# A nanobody against the β-sheet face of Cas2

The surface covered by this nanobody was mainly a β-sheet, with adjoining loops and a flanking helix, on the archaeal CRISPR-associated endoribonuclease Cas2. It offered aliphatic and aromatic side chains, an acidic residue, and a strand edge available for hydrogen bonding.

Target sequence: MYVIVAYDVSVERVNKVKSYLRTQLTWVQNSVFEGDLSKARQMELLDKLNKIIDPKSDAITIYSFPTKKSLSRLDLGVKKGDPEERVI

Starting nanobody: QVQLQESGGGLVQAGGSLRLSCAASGNTSSISLTGWYRQAPGKEREFVAGIIRQGVILYADSVKGRFTISRDNAKNTVYLQMNSLKPEDTAVYYCAVILLGSLTNINEADYWGQGTQVTVSS

Modelled complex:
């Protein structure tokens, strides 16, 4: 199953979320990662992220697709803007 | 609760263009994705195009290169510019939203508009 993981996380916790997601998925742009994850791995990812985030102010949203082909035909059209996009 | 109002549907000849609008109201700060879906008679509703809060844009293969989705955050409105229309684009088009914190298949959504008819004649 192919997923897009988008997050809305406060500055105090965002670096931990980003660092974890970089070990699991491919960076697309600020606050967005993508990749192949089984349903079991999506649940593990959410369990890990829930230990990092504050559910009162933070959100993790996951969009699932049958395959990467369904997603790769879509233009991921946001490449402009934030200088942090070049972060290591 | 989010309310959605579509407009801009109609009858157009093949090769023509239409622009759909979706105005959102209510708890719009909870929206993660605003998207367009369509349903032709006797077929399942399918995802067409969407914008997520973080700015990622998604298109179905069948419309890529012909349709353009855009957003005006000041108006809480999302637009679908449909160019080079084909008879197979004939459907009811629905605006829909997926909320922050959802874990969902892209073909599902949390709130739906009433739909607007698009008919493309040969």
């Amino acid at each position: 199953m192919y997923v897009i993981v988008a997050y809305d996380v406060s500055v105090e916790r965002v670096n931990k979320v980003k660092s974890y997601l970089r070990t699991q998925l491919t960076w697309v742009q600020n606050s967005v990662f993508e990749g192949d994850l089984s349903k079991a791995r999506q649940m593990e990812l959410l369990d890990k992220l829930n230990k990092i985030i504050d559910p009162k102010s933070d959100a993790i949203t996951i969009y699932s697709f049958p395959t990467k082909k369904s997603l790769s035909r879509l233009d991921l059209g946001v490449k402009k803007g934030d200088p942090e996009e070049r972060v290591i | 609760q989010v309310q959605l109002q579509e407009s801009g549907g109609g009858l157009v000849q093949a090769g023509g263009s239409l622009r759909l609008s979706c105005a959102a109201s209510g708890n719009t700060s909870s929206i993660s994705l605003t998207g367009w879906y369509r349903q032709a008679p006797g077929k399942e509703r399918e995802f067409v195009a969407g914008i997520i809060r973080q700015g990622v844009i998604l298109y179905a293969d069948s419309v890529k290169g012909r349709f353009t989705i855009s957003r005006d955050n000041a108006k809480n409105t999302v637009y679908l510019q449909m160019n080079s229309l084909k008879p197979e684009d004939t459907a009811v088009y629905y605006c829909a939203v997926i909320l922050l914190g959802s874990l969902t298949n892209i073909n599902e959504a949390d709130y739906w508009g009433q739909g607007t008819q698009v008919t493309v004649s040969s």

Numbering is sequential along each chain and follows no antibody scheme. All structures and binding effects were computed, not measured, and however plausible they remain predictions.

In the starting model, the binder's CDR3 ran along target residues T61 to S64. CDR2 reached the target's D8, Q29 and V32, and all three CDRs met around its Y63.

## Mutant 1: S32D+R53I

Binder S32 hydrogen-bonded to target Y63, and binder R53 formed a salt bridge with target D8. Should S32D+R53I be adopted, the prediction ran, the target would be held far more weakly than by the starting design. No reliable pose emerged. Removing a positive charge and adding a negative one may have made the approach to D8 unfavorable, though the two effects were not separated.

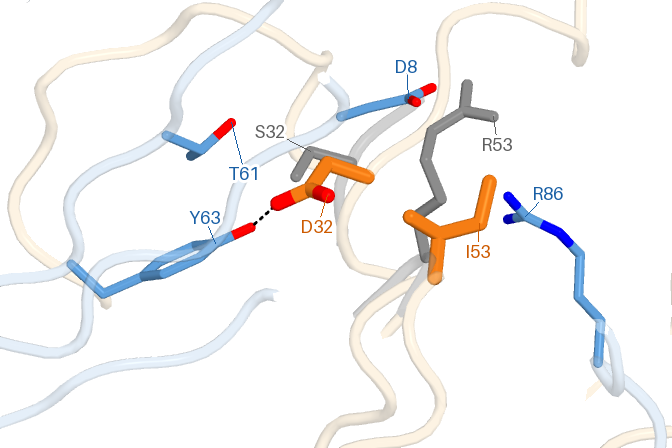
S32D+R53I near target D8, T61 and Y63, with old side chains in gray, new ones in orange and target residues in blue. Dashes in these pictures mark polar contacts in a single prediction; the text counts only contacts that most of the models share.

## Mutant 2: L100V+S102N

In CDR3, L100 rested on target A59, while S102 paired its backbone with that of target I62. Relative to the starting design, L100V+S102N lowered the predicted affinity. Valine only grazed target A59 and T61; asparagine kept the backbone bond and reached target L46. The binder shifted, gaining CDR2 backbone bonds but parting its I106 from target Y63, apparently a poor exchange.

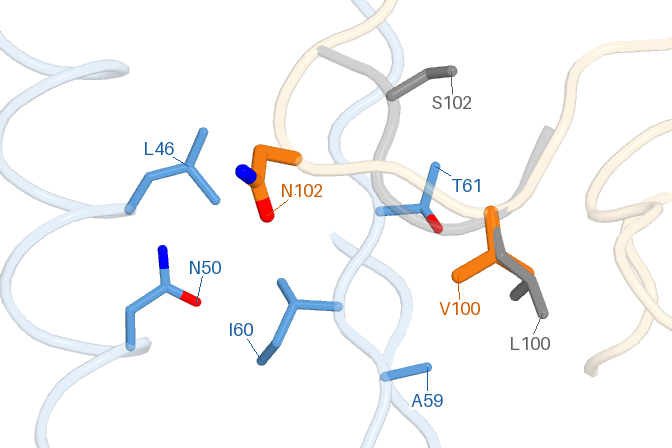
L100V+S102N near target L46, A59 and T61, with the old binder laid onto the new pose.

## Mutant 3: I57S+Y59V

In CDR2, I57 brushed target residues D75 to G77, and Y59 lay against target D75. The computed verdict on I57S+Y59V was neutral, and the starting design was retained. In a shifted pose, the serine and valine made backbone bonds to target L74 and S72, respectively. These may have offset lost packing, including that of binder D61 on target R73.

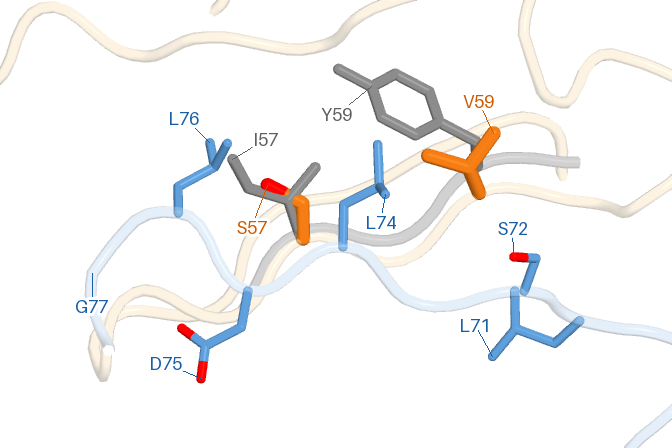
I57S+Y59V beside target S72, L74, D75 and L76.

## Mutant 4: S32V+S102Y

Binder S32 and S102 made hydrogen bonds to target Y63 and I62, respectively. With S32V+S102Y, the modelled complex seemed more loosely bound than the starting one. Valine met target Y63 through packing and a backbone bond, and tyrosine reached target L46. However, binder I98 and I106 left Y63, and I106 lost its backbone bond to target S64, losses that probably outweighed the gains.

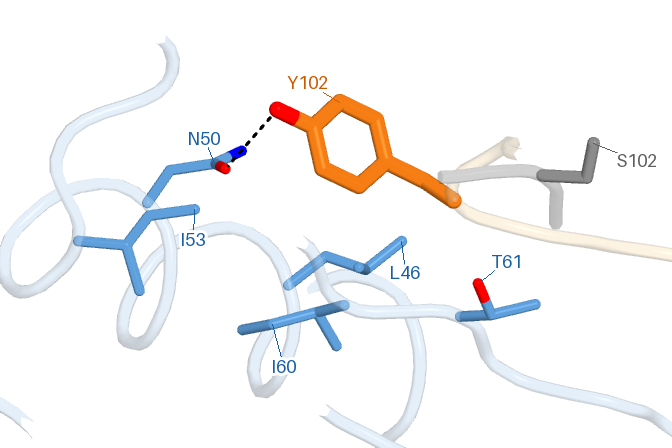
S102Y near target L46, N50 and I60.

## Mutant 5: S32G

This mutation removed the side chain of binder S32, a hydrogen-bond partner of target Y63. If S32G were introduced, binding was predicted to improve, and the mutant became the best design so far. Glycine bonded to Y63 through its backbone. Binder L103 gained contact with target L46, while binder L100 eased away from target A59. The hydroxyl was evidently dispensable, and its removal may have let the loops settle more comfortably.

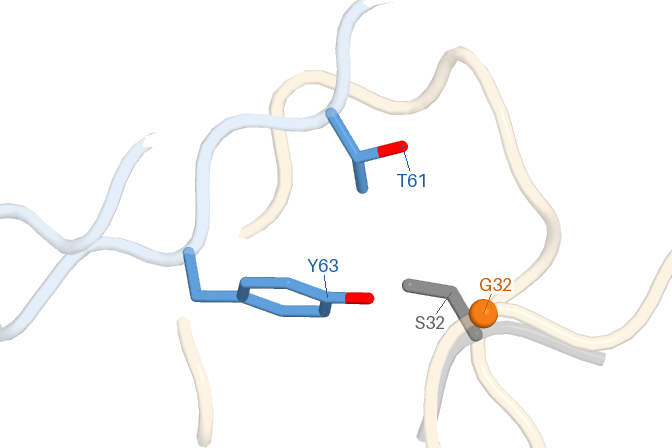
S32G beside target T61 and Y63.

## Mutant 6: G101S

In the S32G design, the backbone of binder G101 bonded to target T61. The predicted affinity conferred by G101S trailed that of the best design so far. Serine kept the bond, but the pose moved. Despite new contacts at target L71 and S72, binder Q54, L103 and I106 lost their respective interactions with target D8, L46 and Y63. A side chain here may have been hard to accommodate.

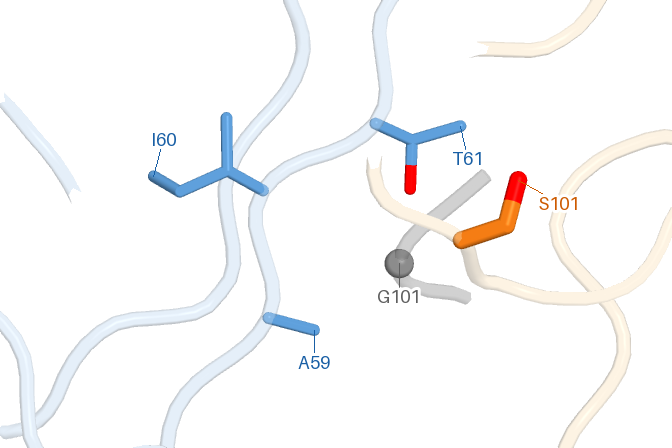
G101S beside target A59, I60 and T61.

## Mutant 7: L33S+G55N

Binder L33 leaned on target Y63, and binder G55 lay just within reach of target Q29. Should L33S+G55N be adopted, the target was expected to be held much more weakly. The binder could not be placed with confidence. Either the loss of nonpolar cover for Y63 or the replacement of a flexible CDR2 glycine could have been responsible.

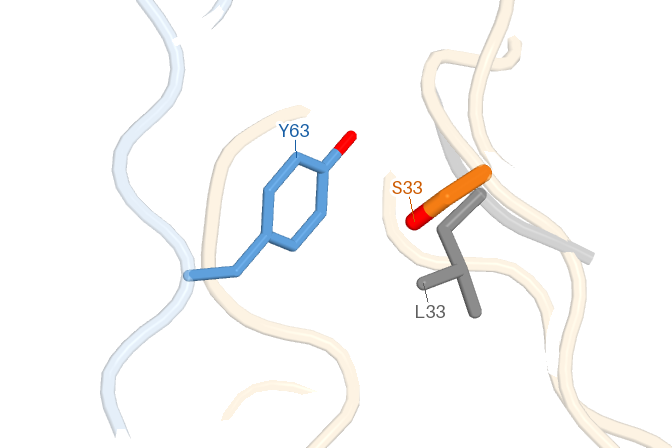
L33S near target Y63, with the mutant laid onto the earlier design's pose.

## Mutant 8: L58I+L100F

Binder L58 sat against target I4, F65 and L76, whereas binder L100 only skimmed target D8, A59 and T61. Relative to the best design so far, L58I+L100F sharply lowered the computed affinity. Isoleucine retained target I4 and F65, and phenylalanine spread over target Y7, D8, A59 and T61. Binder Q54 lost its hydrogen bonds to Y7 and D8, suggesting that the ring had intruded on a polar site.

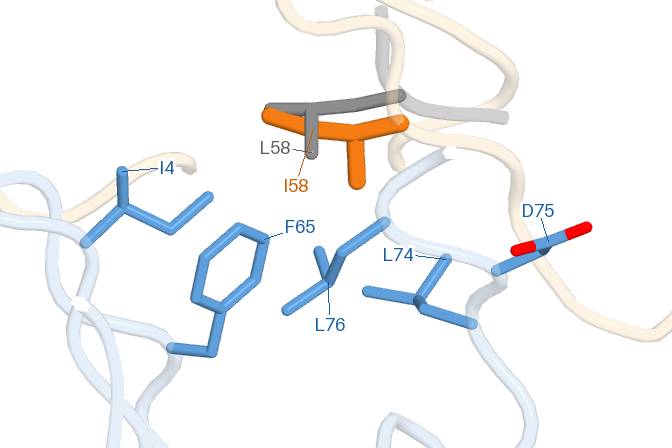
L58I among target I4, F65 and L76.

## Mutant 9: L58I+L103I

Binder L58 touched target I4, F65 and L76, and binder L103 touched target L46 and I62. For L58I+L103I the predicted verdict was a gain, and both mutations were carried forward with S32G. In a shifted pose, I58 exchanged target L76 for L71, while I103 kept both partners. Binder I52 and V56 gained packing on target V32 and R73, respectively, and binder Y59 paired its backbone with target S72.

The β-branched side chains may have improved the fit while preserving hydrophobicity, although neither was tested alone. The result also pointed to L100F as the likelier liability in the preceding mutant.

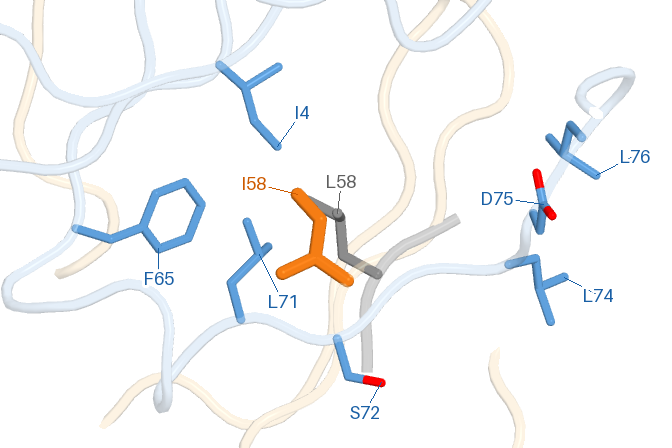
L58I among target I4, F65, L71 and L76.

## Mutant 10: I57V

Binder I57 now made only glancing contact with target S72, R73 and L74. With I57V, the modelled complex seemed about as tightly bound, and the mutation was not kept. Valine settled against target L74. The deleted carbon probably mattered little at this peripheral position.

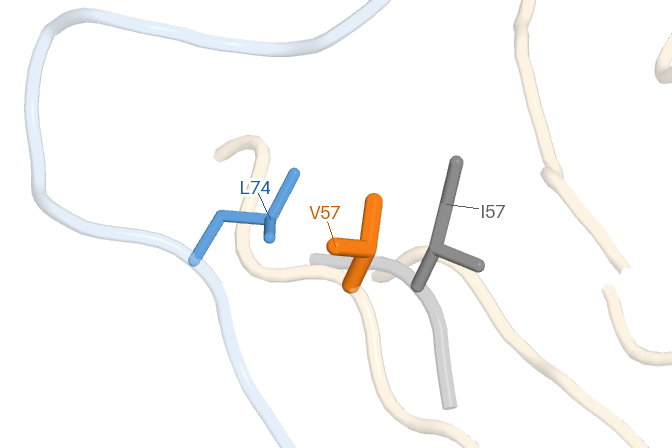
I57V beside target L74.

## Mutant 11: G101A

Binder G101 still held target T61 through a backbone hydrogen bond. If G101A were introduced, binding was expected to weaken. The bond survived and nearby CDR3 residues gained contacts, but CDR2 lost the R53 salt bridge, the Q54 bond to target Y7 and the I52 contact with target V32. As with serine, even a small side chain appeared to disturb distant parts of the interface.

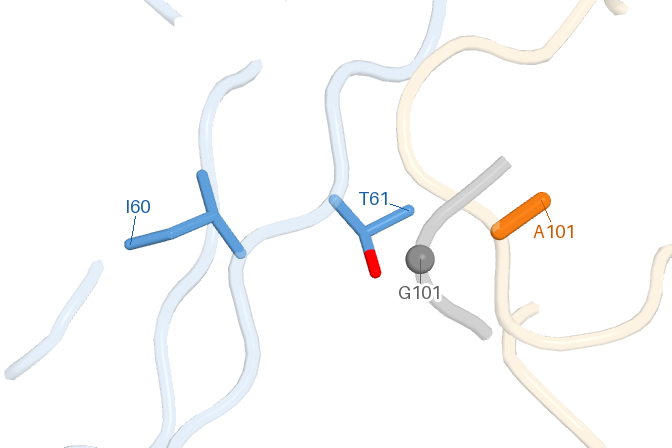
G101A beside target I60 and T61.

## Mutant 12: S102Y

Binder S102 engaged target I62 backbone to backbone. The computed affinity conferred by S102Y alone fell short of that of the best design so far. Tyrosine kept the pairing and reached target L46, and the framework gained contacts with target S70 and L71. Yet binder Q54 lost its bond to target D8, and binder I106 left target Y63. Accommodating the ring seemed to cost more than it returned.

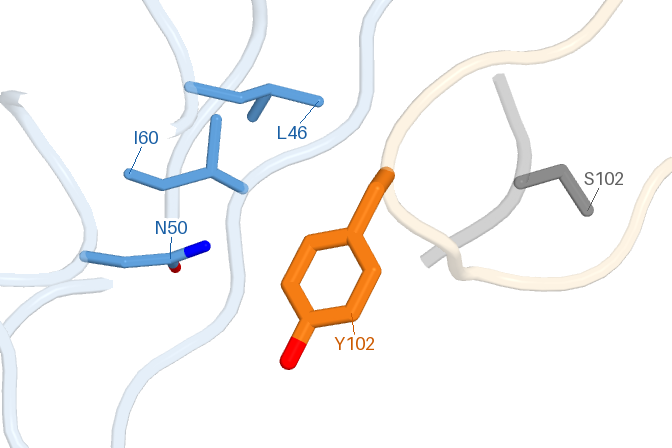
S102Y near target L46, N50 and I60, with the old binder laid onto the new pose.

## Mutant 13: R53H+N105Q

Binder R53 formed the salt bridge to target D8, and the backbone of binder N105 bonded to target S64. Should R53H+N105Q be adopted, the target was predicted to be held about equally tightly, so the pair was not retained. Histidine hydrogen-bonded to D8, glutamine scarcely met S64, and binder I106 lost contact with target Y63. A hydrogen bond could apparently stand in for the ion pair.

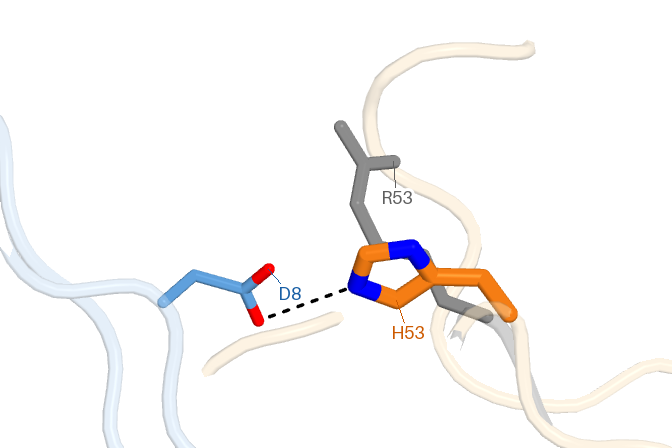
R53H beside target D8.

## Mutant 14: L33N+I98V

Binder L33 and I98 both pressed against target Y63. Relative to the best design so far, L33N+I98V greatly reduced the predicted affinity. No dependable pose was found. Both mutants with a polar residue at binder position 33 had now behaved this way, consistent with a need for nonpolar contact there, although each carried a second mutation.

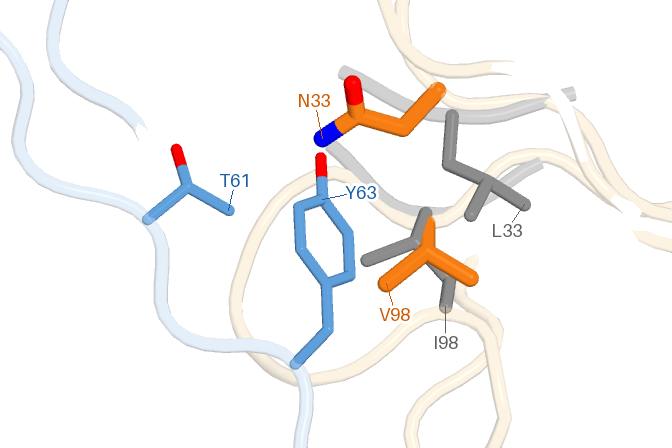
L33N+I98V near target T61 and Y63, with the mutant laid onto the earlier design's pose.

## Mutant 15: I57W+S102Y

Binder I57 lightly touched target S72 to L74, and binder S102 paired with target I62. The computed verdict on I57W+S102Y was a heavy loss. Tryptophan reached target G77 and K79, and tyrosine again met target L46. The pose shifted, drawing binder I52 and Q54 off target V32. Because S102Y alone had cost less, the bulky indole probably added to the penalty by displacing CDR2.

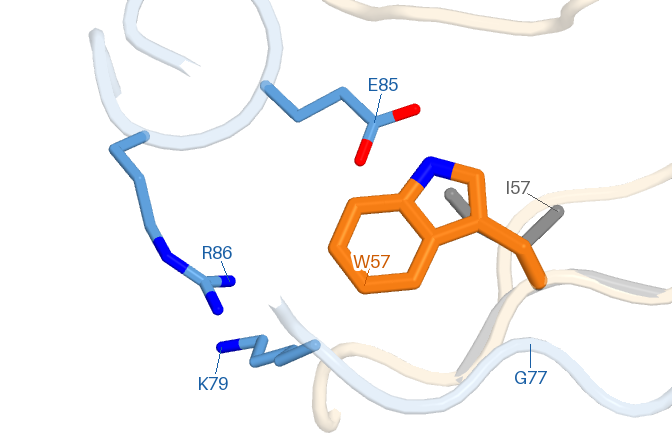
I57W near target G77 and K79, with the old binder laid onto the new pose.

## Mutant 16: G32V+Y59N

Binder G32 and Y59 used their backbones to bond to target Y63 and S72, respectively. With G32V+Y59N, the predicted complex seemed far more loosely bound. Valine added packing on Y63, and asparagine replaced the backbone pairing with another hydrogen bond to S72. Loss of the binder's R53 salt bridge and of its Q54 bond to target Y7 offered a likely explanation, but neither mutation could be singled out.

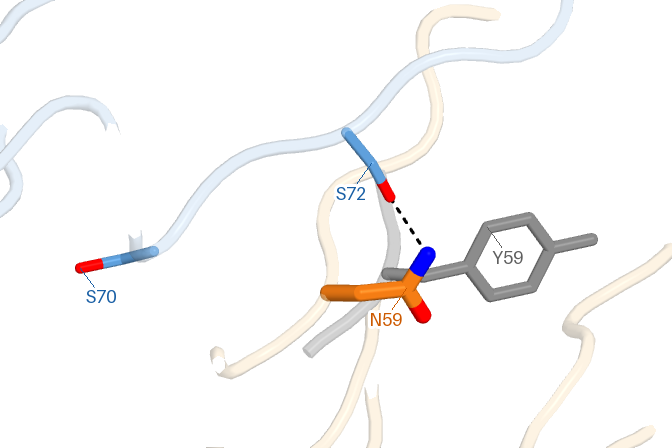
Y59N beside target S70 and S72.

## Mutant 17: I58V

Binder I58 lay against target I4, F65 and L71. The predicted affinity conferred by I58V roughly equalled that of the best design so far, which stayed unchanged. Valine lost I4 but kept F65 and L71, suggesting that these two target contacts sufficed.

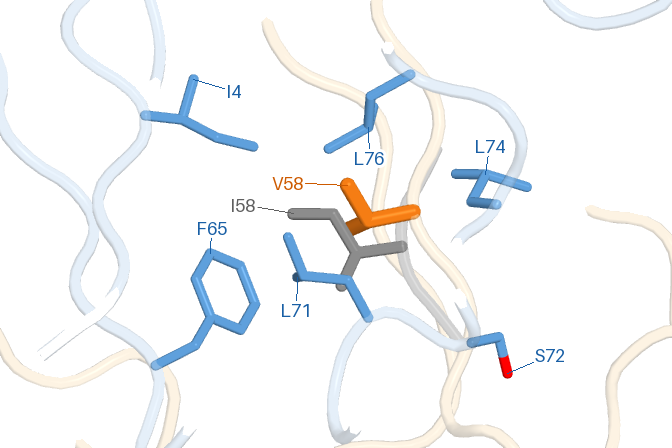
I58V among target I4, F65 and L71.

## S32G+L58I+L103I and the preferences of the site

The best design overall carried S32G+L58I+L103I. It was predicted to bind far better than the starting nanobody, with moderate confidence in the modelled interface.

Final nanobody: QVQLQESGGGLVQAGGSLRLSCAASGNTSSIGLTGWYRQAPGKEREFVAGIIRQGVIIYADSVKGRFTISRDNAKNTVYLQMNSLKPEDTAVYYCAVILLGSITNINEADYWGQGTQVTVSS

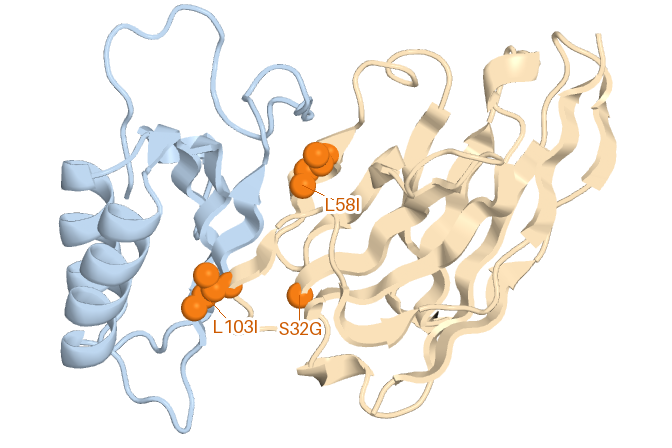
The final complex, with Cas2 in pale blue, the nanobody in pale orange and side chains that differ from the start as orange spheres.

The predictions favored a binder whose CDR3 backbone, from positions 101 to 106, followed target T61 to S64. Glycine suited binder position 101, serine 102, and an aliphatic residue 103, facing target L46 and I62. Target Y63 was best served by glycine at binder position 32 and a nonpolar surround of L33, I52, I98 and I106.

In CDR2, the models favored polar partners for target D8: arginine or histidine at 53, beside glutamine at 54. Isoleucine or valine at binder position 58 suited the hydrophobic patch at target F65 and L71.

The changes to avoid in the binder were side chains at 101 and tyrosine at 102 and, on the weaker evidence of paired mutations, polar residues at 33, valine or aspartate at 32, isoleucine at 53 and large aromatics at 57 or 100. Added packing did not improve predicted binding when it came at the expense of the polar bonds around target Y7 and D8.